# Substitutions in a minibinder against a GCN5 family acetyltransferase

The target was a GCN5 family acetyltransferase from Janthinobacterium sp. 1_2014MBL_MicDiv.

Target sequence: MKNITVEYRHNFPLDPVDVVRVFDQSGIKRPTDNLPRIARMFAAPCLLLSAWVDNELVGLSRSLTDYAYCCYLSDLAVNRQYQGLGIGKELVKRTQAIIGDEVSLILLAAPDAMSYYPTLDFELAGNAYVVRRKR

Starting minibinder: QKSFKEKEWTDEELREIANFFKDRLEKGYGGDTAEELLARYKIYFSEEPFQKLKRFLEEALAQ

Computed backbone of the complex, before any changes:
Amino acid sequence: MKNITVEYRHNFPLDPVDVVRVFDQSGIKRPTDNLPRIARMFAAPCLLLSAWVDNELVGLSRSLTDYAYCCYLSDLAVNRQYQGLGIGKELVKRTQAIIGDEVSLILLAAPDAMSYYPTLDFELAGNAYVVRRKR
Amino acid sequence: QKSFKEKEWTDEELREIANFFKDRLEKGYGGDTAEELLARYKIYFSEEPFQKLKRFLEEALAQ
């Protein structure tokens, strides 16, 4: 653990197969049985940060932002075997640094992550509305 | 902000990706051939930078 170096990349293109693997390893619920859909998600314009150990992808954050007002953090995923290294916190911190303090950072937490995001200083928004995707 | 396909790729950036591919292929990570790996990355490139990436990978693997 002490000898693990985590390298971070900004807007480095990710292999959709690696993305699927990291999503599965993190427990985040994404359409990982549909590789073309994952590829389309990651090919779209986005703020993409990735975390690497020895050129193995171990974490990522993918956000949609105008860099002026709002940023939607769509995916935050870290391989469970790399927990305790602060990777998720660092990905969020780097996202915040890039978007600046004029931009709201917004996400929808999975039920089992509701206690995680307050530890990263997110406040609960009581005024969010969603029309759920059907698939 | 531009998608990966719309950005202007420099030769340096494409060589960086090629060297990343070389390292991955040498380690056997993913279990793929170079052709399979390149095919999954095609979505990020228009034709010219993609052909450069293929050439740079071939060069890197020949070393």

All structures and binding effects were predicted by computation, not measured.

## The helices opposite target Asp15 and its neighbours

In the first round, with Arg24 to Asp, the binder was predicted to hold the target far less firmly. Arg24, in the binder's first helix, had rested against target Asp15 and formed salt bridges with it and Asp18. The variant could not be placed reliably, probably because a third carboxylate turned attraction into repulsion.

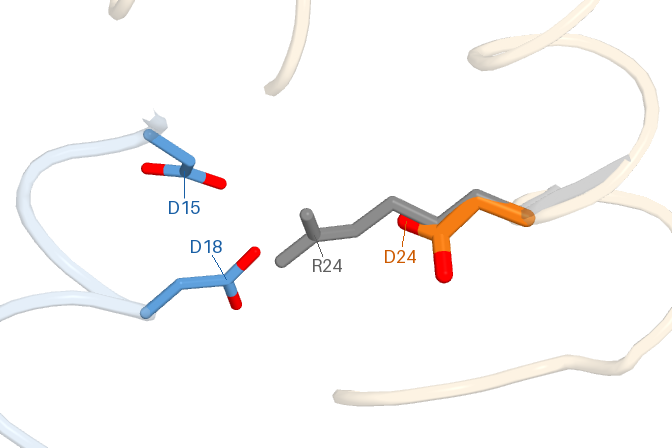
Arg24 to Asp on the earlier pose, with the old side chain gray, the new one orange, and target Asp15 and Asp18 blue. Here and below, any dashes link polar atoms that lie close in one sampled model; only those that persist from model to model count as bonds in the text.

The variant combining Arg40 to Asn and Tyr41 to Ile, in the second helix, was modelled as a severely compromised binder. Arg40 had paired with target Asp15, while Tyr41 had covered target Pro13 to Asp15 and hydrogen-bonded to their backbone. Asparagine lacks the charge and isoleucine the hydroxyl, so either loss could have been responsible.

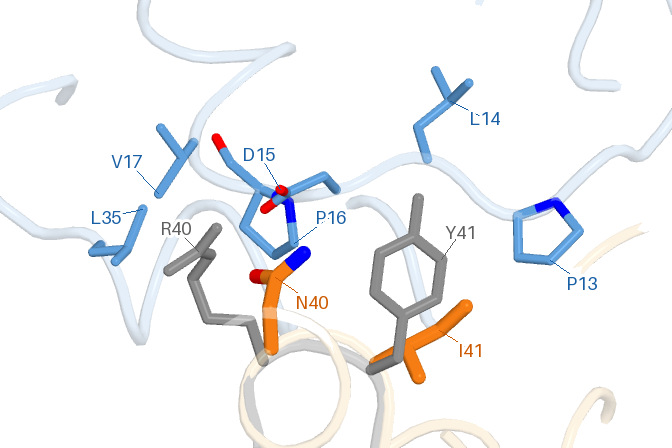
Arg40 to Asn and Tyr41 to Ile on the earlier pose, beside target Pro13 to Val17.

Phe4 to Tyr with Arg24 to Ile was predicted to be strongly affinity-reducing. Phe4, in the binder's N-terminal loop, had contacted target Asn11, Phe12, Pro13 and Leu48. Isoleucine could not replace the arginine's salt bridges, a plausible cause, although the added hydroxyl was never assessed separately.

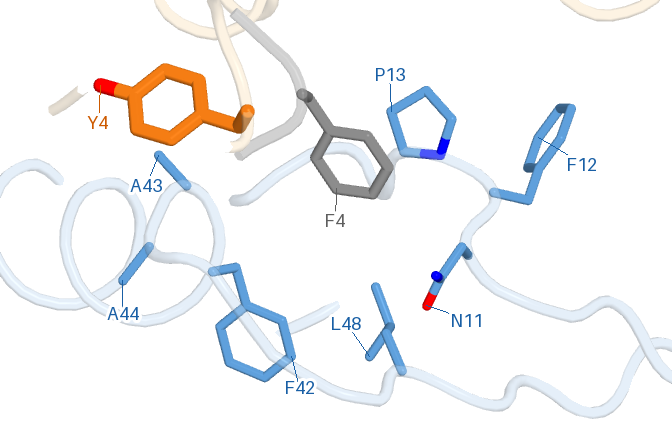
Phe4 to Tyr on the earlier pose, near target Asn11, Phe12, Pro13 and Leu48.

With Arg24 to Pro, the binder's computed hold was much weaker. Proline removed the charge facing target Asp15 and Asp18 and, lacking an amide hydrogen, may also have distorted the first helix.

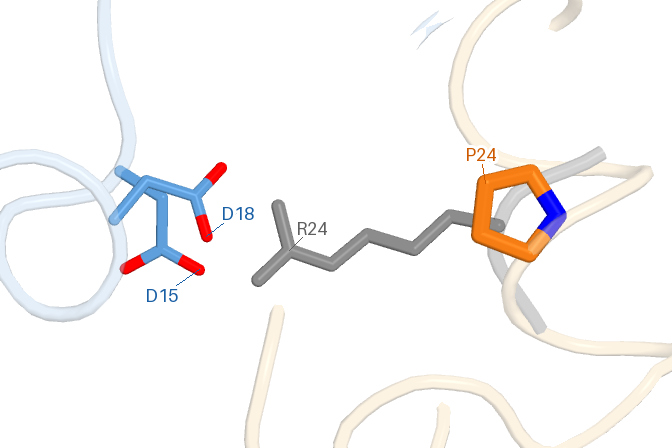
Arg24 to Pro on the earlier pose, opposite target Asp15 and Asp18.

Variant Arg24 to Lys behaved in the model as a badly compromised binder. The positive charge remained, yet no dependable bound arrangement emerged. In this background, arginine's broader guanidinium group may have spanned target Asp15 and Asp18 better than a single amine.

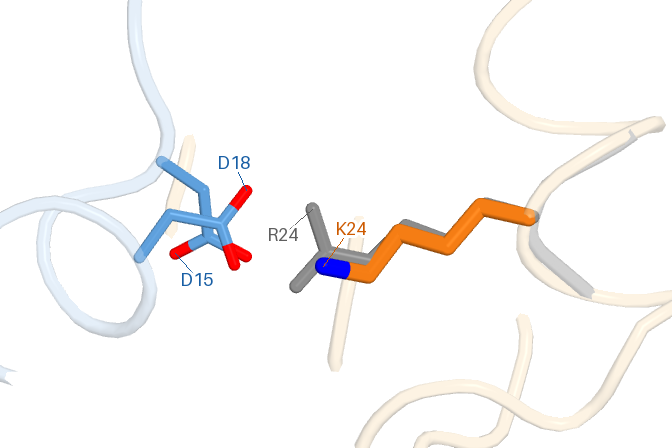
Arg24 to Lys on the earlier pose, with target Asp15 and Asp18.

## The flanks of the helical face

Asp23 to Tyr with Leu37 to Phe was computed to be sharply affinity-reducing. Binder Asp23, in the first helix, had hydrogen-bonded to target Asn55, whereas Leu37, in the second, had only grazed target Asp15. Loss of the polar contact or the bulk of either ring might have accounted for the decline.

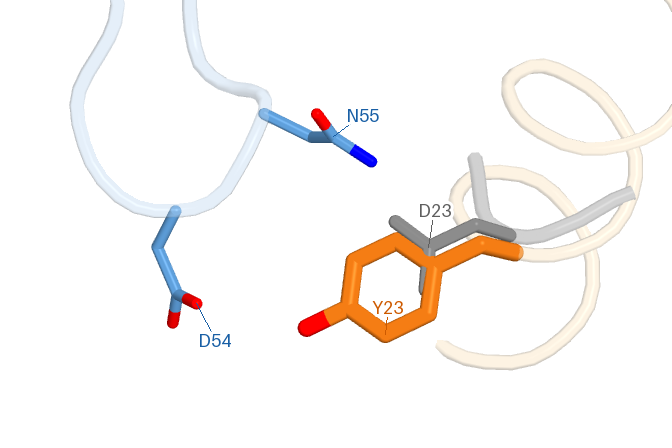
Asp23 to Tyr on the earlier pose, beside target Asp54 and Asn55.

With Arg40 to Tyr and Tyr44 to Gln, the binder was expected to grip the target far less firmly. Tyr44, in the second helix, had lain against target Pro13, Leu14 and Ala43 and hydrogen-bonded to the Leu14 backbone. The pair removed both this ring and the Arg40 charge facing target Asp15, leaving their contributions unresolved.

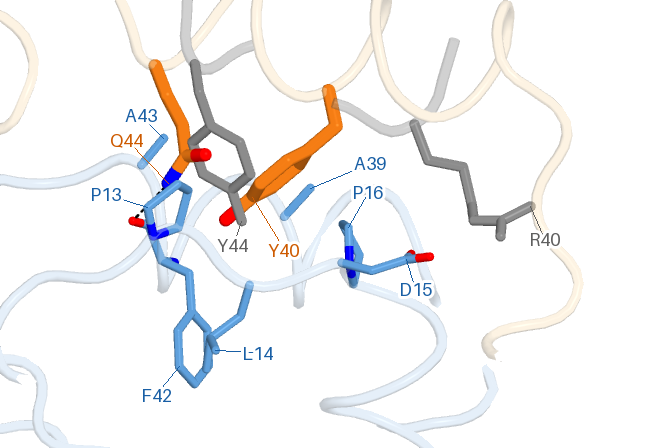
Tyr44 to Gln and Arg40 to Tyr, with target Pro13 to Pro16 and Ala43.

The variant carrying Asp23 to Tyr and Tyr29 to Ser was predicted to be a greatly compromised binder. Tyr29, in a binder loop, had made only glancing contact with target Glu56. Both variants containing Tyr23 had now fared poorly, suggesting that the aspartate's bond to target Asn55 mattered, though neither isolated it.

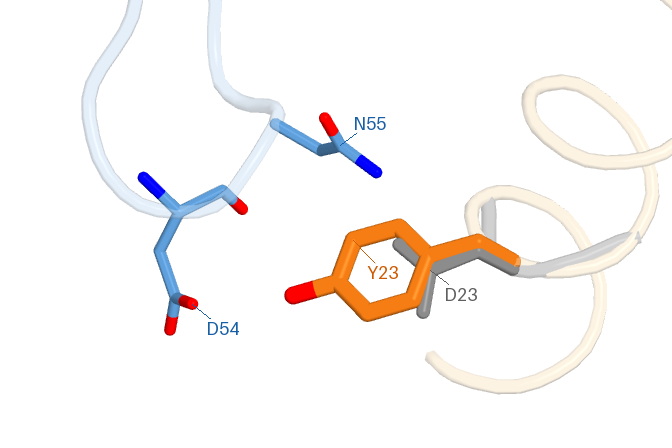
Asp23 to Tyr overlaid on the earlier pose, near target Asp54 and Asn55.

Tyr44 to Leu was modelled as strongly affinity-reducing. Leucine remained hydrophobic but offered neither a flat ring for target Pro13 and Ala43 nor a hydroxyl for the Leu14 backbone. Hydrophobicity alone therefore seemed insufficient, and the starting design remained the running best.

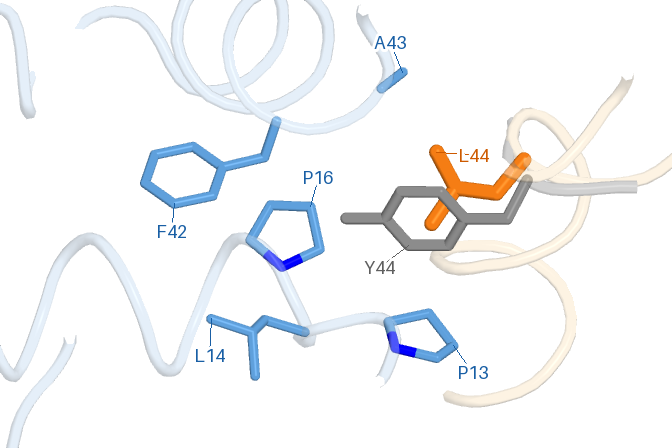
Tyr44 to Leu on the earlier pose, beside target Pro13, Leu14 and Ala43.

## The binder's N-terminal loop and second helix

With Glu8 to Gly, the binder was predicted to hold the target more firmly, and the variant became the running best. Neither residue at this loop position touched the target consistently, so the contacts did not explain the gain. Gly8 was carried forward.

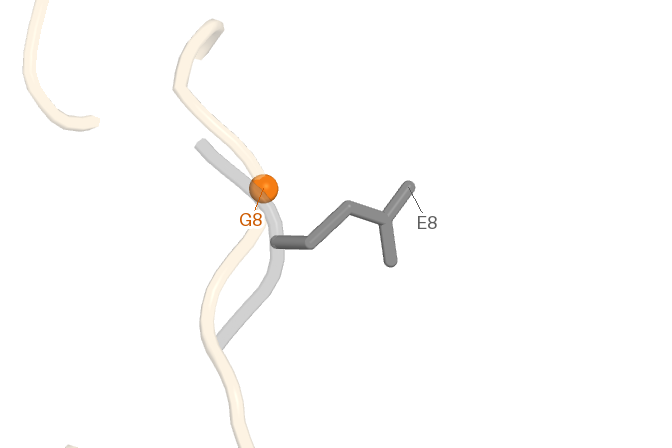
Glu8 to Gly, with no target residue close enough to be drawn.

The variant pairing Lys2 to Leu with Tyr41 to His behaved computationally as a severely compromised binder. Binder Lys2 had merely brushed target Pro45, whereas Tyr41 had bonded to the backbone of target Pro13 and Asp15. Histidine's shorter reach was thus the likelier, though unproven, cause.

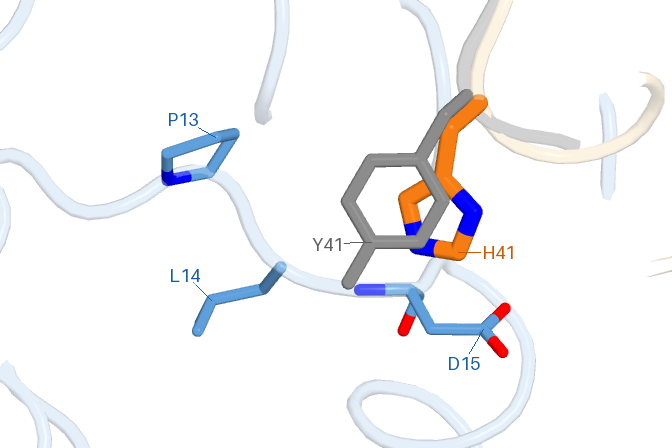
Tyr41 to His on the earlier pose, against target Pro13, Leu14 and Asp15.

Arg40 to Tyr, on its own, was predicted to be heavily affinity-reducing. The arginine had leaned on target Asp15 and Val17 and formed a salt bridge with the former. A neutral ring presumably could not stand in for a flexible cation at this acidic site.

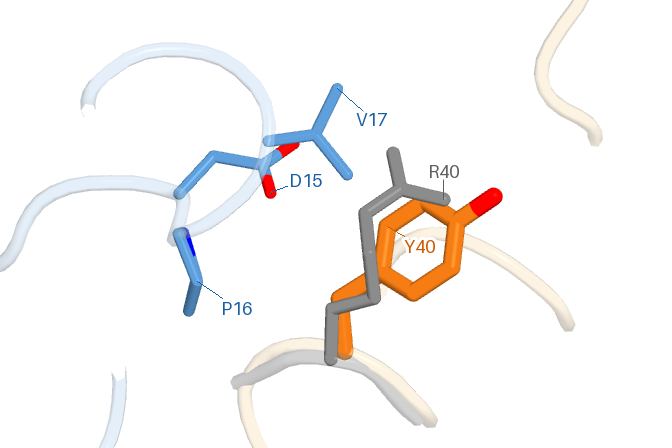
Arg40 to Tyr on the earlier pose, near target Asp15, Pro16 and Val17.

With Arg40 to Tyr and Tyr41 to Lys, the modelled hold on the target was far weaker. The helix still carried a ring and a cation, but in reversed order. The salt bridge to target Asp15 and the nearby backbone bonds apparently depended on where each group sat.

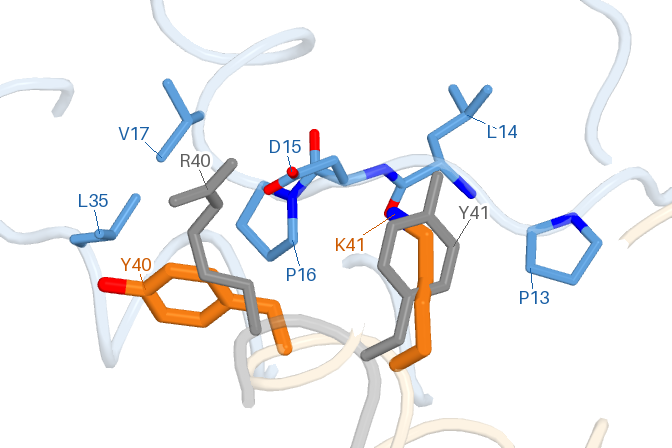
Arg40 to Tyr and Tyr41 to Lys, with target Pro13 to Val17 and Leu35.

## The first helix along the target's aromatic and acidic residues

The variant combining Phe20 to His and Arg24 to Lys was predicted to be an improved binder and became the running best, with both substitutions retained. Binder Phe20 had contacted target Phe12, Trp52 and Asn55, and His20 kept the two aromatic partners. Lys24 preserved the salt bridges to target Asp15 and Asp18, while binder Arg40 stopped packing against Asp15 but kept its charge pairing.

Lysine had fared very poorly in the starting design, so its effect seemed to depend on His20, Gly8 or both. A smaller, more polar ring one helical turn away may have accommodated it, but the contacts did not account for the gain.

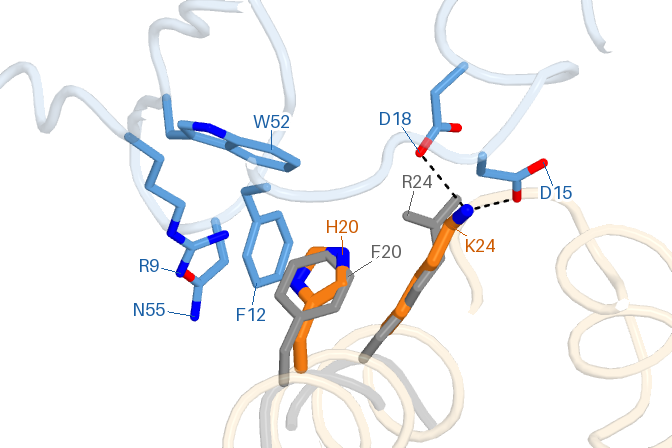
Phe20 to His and Arg24 to Lys, with target Phe12, Asp15, Asp18, Trp52 and Asn55.

Lys24 to Tyr was computed to be strongly affinity-reducing. Tyrosine could form neither of the lysine's salt bridges to target Asp15 and Asp18, and no trustworthy complex was obtained, consistent with a need for positive charge here.

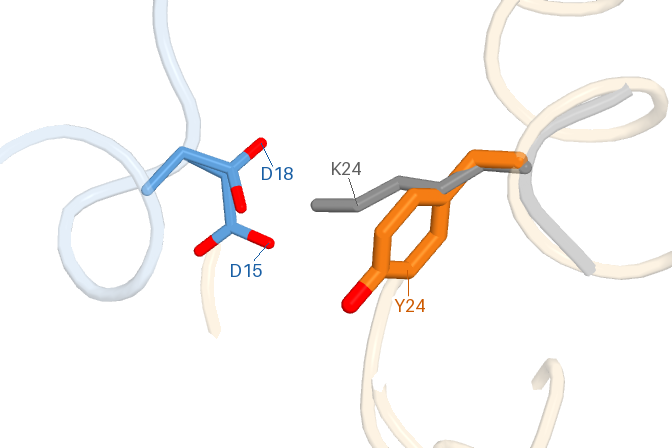
Lys24 to Tyr on the earlier pose, opposite target Asp15 and Asp18.

With Thr10 to Ser and Lys24 to Arg, the binder was predicted to hold the target less firmly. Loop position 10 had no lasting target contact before or after. Arg24 kept both salt bridges and added packing against target Asp15, so the contacts left the decline unexplained. Lysine may have suited the His20 background better, or serine may have altered the loop.

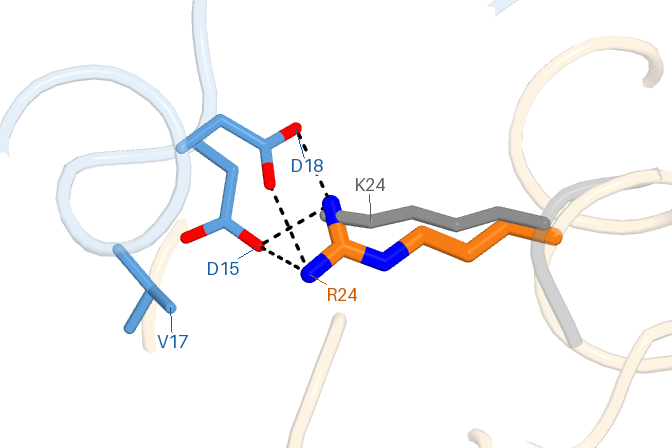
Lys24 to Arg, beside target Asp15, Val17 and Asp18.

## The surface around target Pro13

Variant Tyr44 to Gln behaved in the prediction as a severely compromised binder. Glutamine kept the hydrogen bond to the target's Leu14 backbone and the contact with Ala43, but lost the packing against Pro13 and Leu14. Binder Tyr41 also lost its bond to target Pro13, and binder Ile43 its contact with target Ala39, although binder Phe45 now touched Pro13. Together with the leucine variant, this suggested that neither hydrogen bonding nor aliphatic packing alone could replace tyrosine.

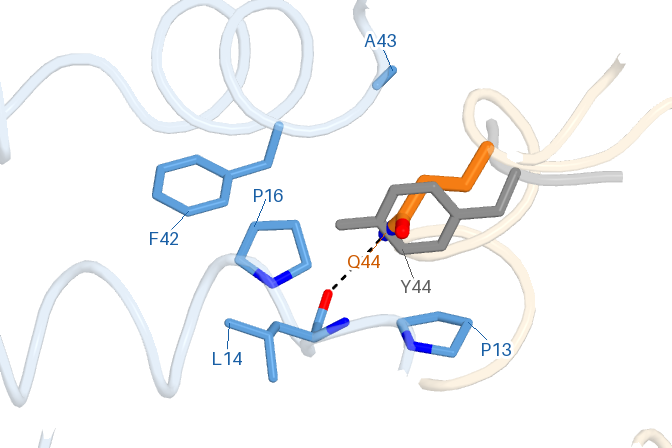
Tyr44 to Gln, with target Pro13, Leu14, Pro16, Phe42 and Ala43.

Phe4 to Ser was predicted to be sharply affinity-reducing. In the running best, the ring had nestled against target Asn11, Pro13 and Leu48. A small polar side chain probably left this largely nonpolar patch uncovered and the binder's loop poorly anchored.

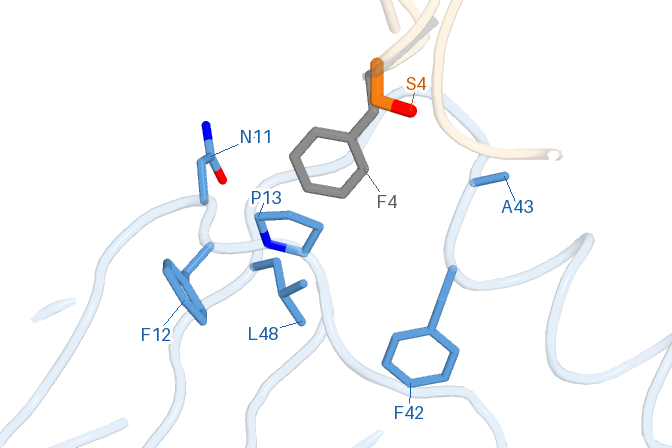
Phe4 to Ser on the earlier pose, near target Asn11, Phe12, Pro13 and Leu48.

## The interface as a whole

The best design overall carried Glu8 to Gly, Phe20 to His and Arg24 to Lys. It was predicted to bind far better than the starting design, and its interface was modelled with confidence.

Final sequence: QKSFKEKGWTDEELREIANHFKDKLEKGYGGDTAEELLARYKIYFSEEPFQKLKRFLEEALAQ

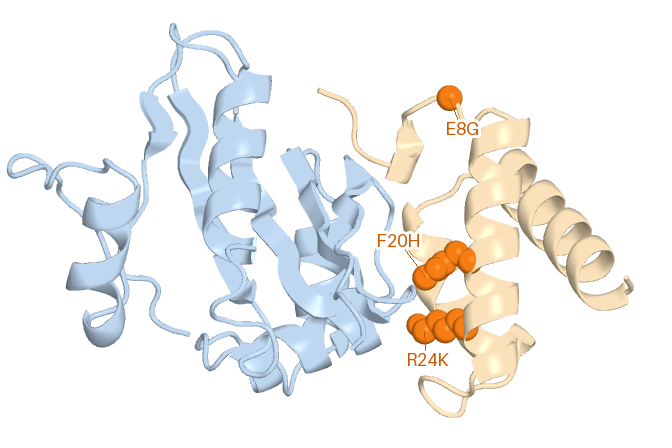
The final complex, with the target pale blue, the binder pale orange and the side chains that differ from the start as orange spheres.

The predictions favored a binder that met target Asp15 and Asp18 with positive charge, supplied by arginine at position 40 and a cation at position 24. Arginine suited position 24 in the starting design, whereas lysine served alongside His20 and Gly8. They also favored aromatic residues around target Pro13, with binder Phe4 providing packing and Tyr41 and Tyr44 combining packing with hydrogen bonds to the target backbone. Along the binder's first helix, the preferred design kept a ring at position 20 against target Phe12 and Trp52, Asp23 bonded to target Asn55, and Lys27 paired with target Asp54.

The predictions argued against removing the charge at binder positions 24 or 40, replacing Phe4 with a small polar residue, or exchanging Tyr44 for a nonaromatic one. Replacing Tyr41 or placing tyrosine at position 23 was also disfavored, though only in paired substitutions. Even an exchange between arginine and lysine had to be judged together with the rest of the binder.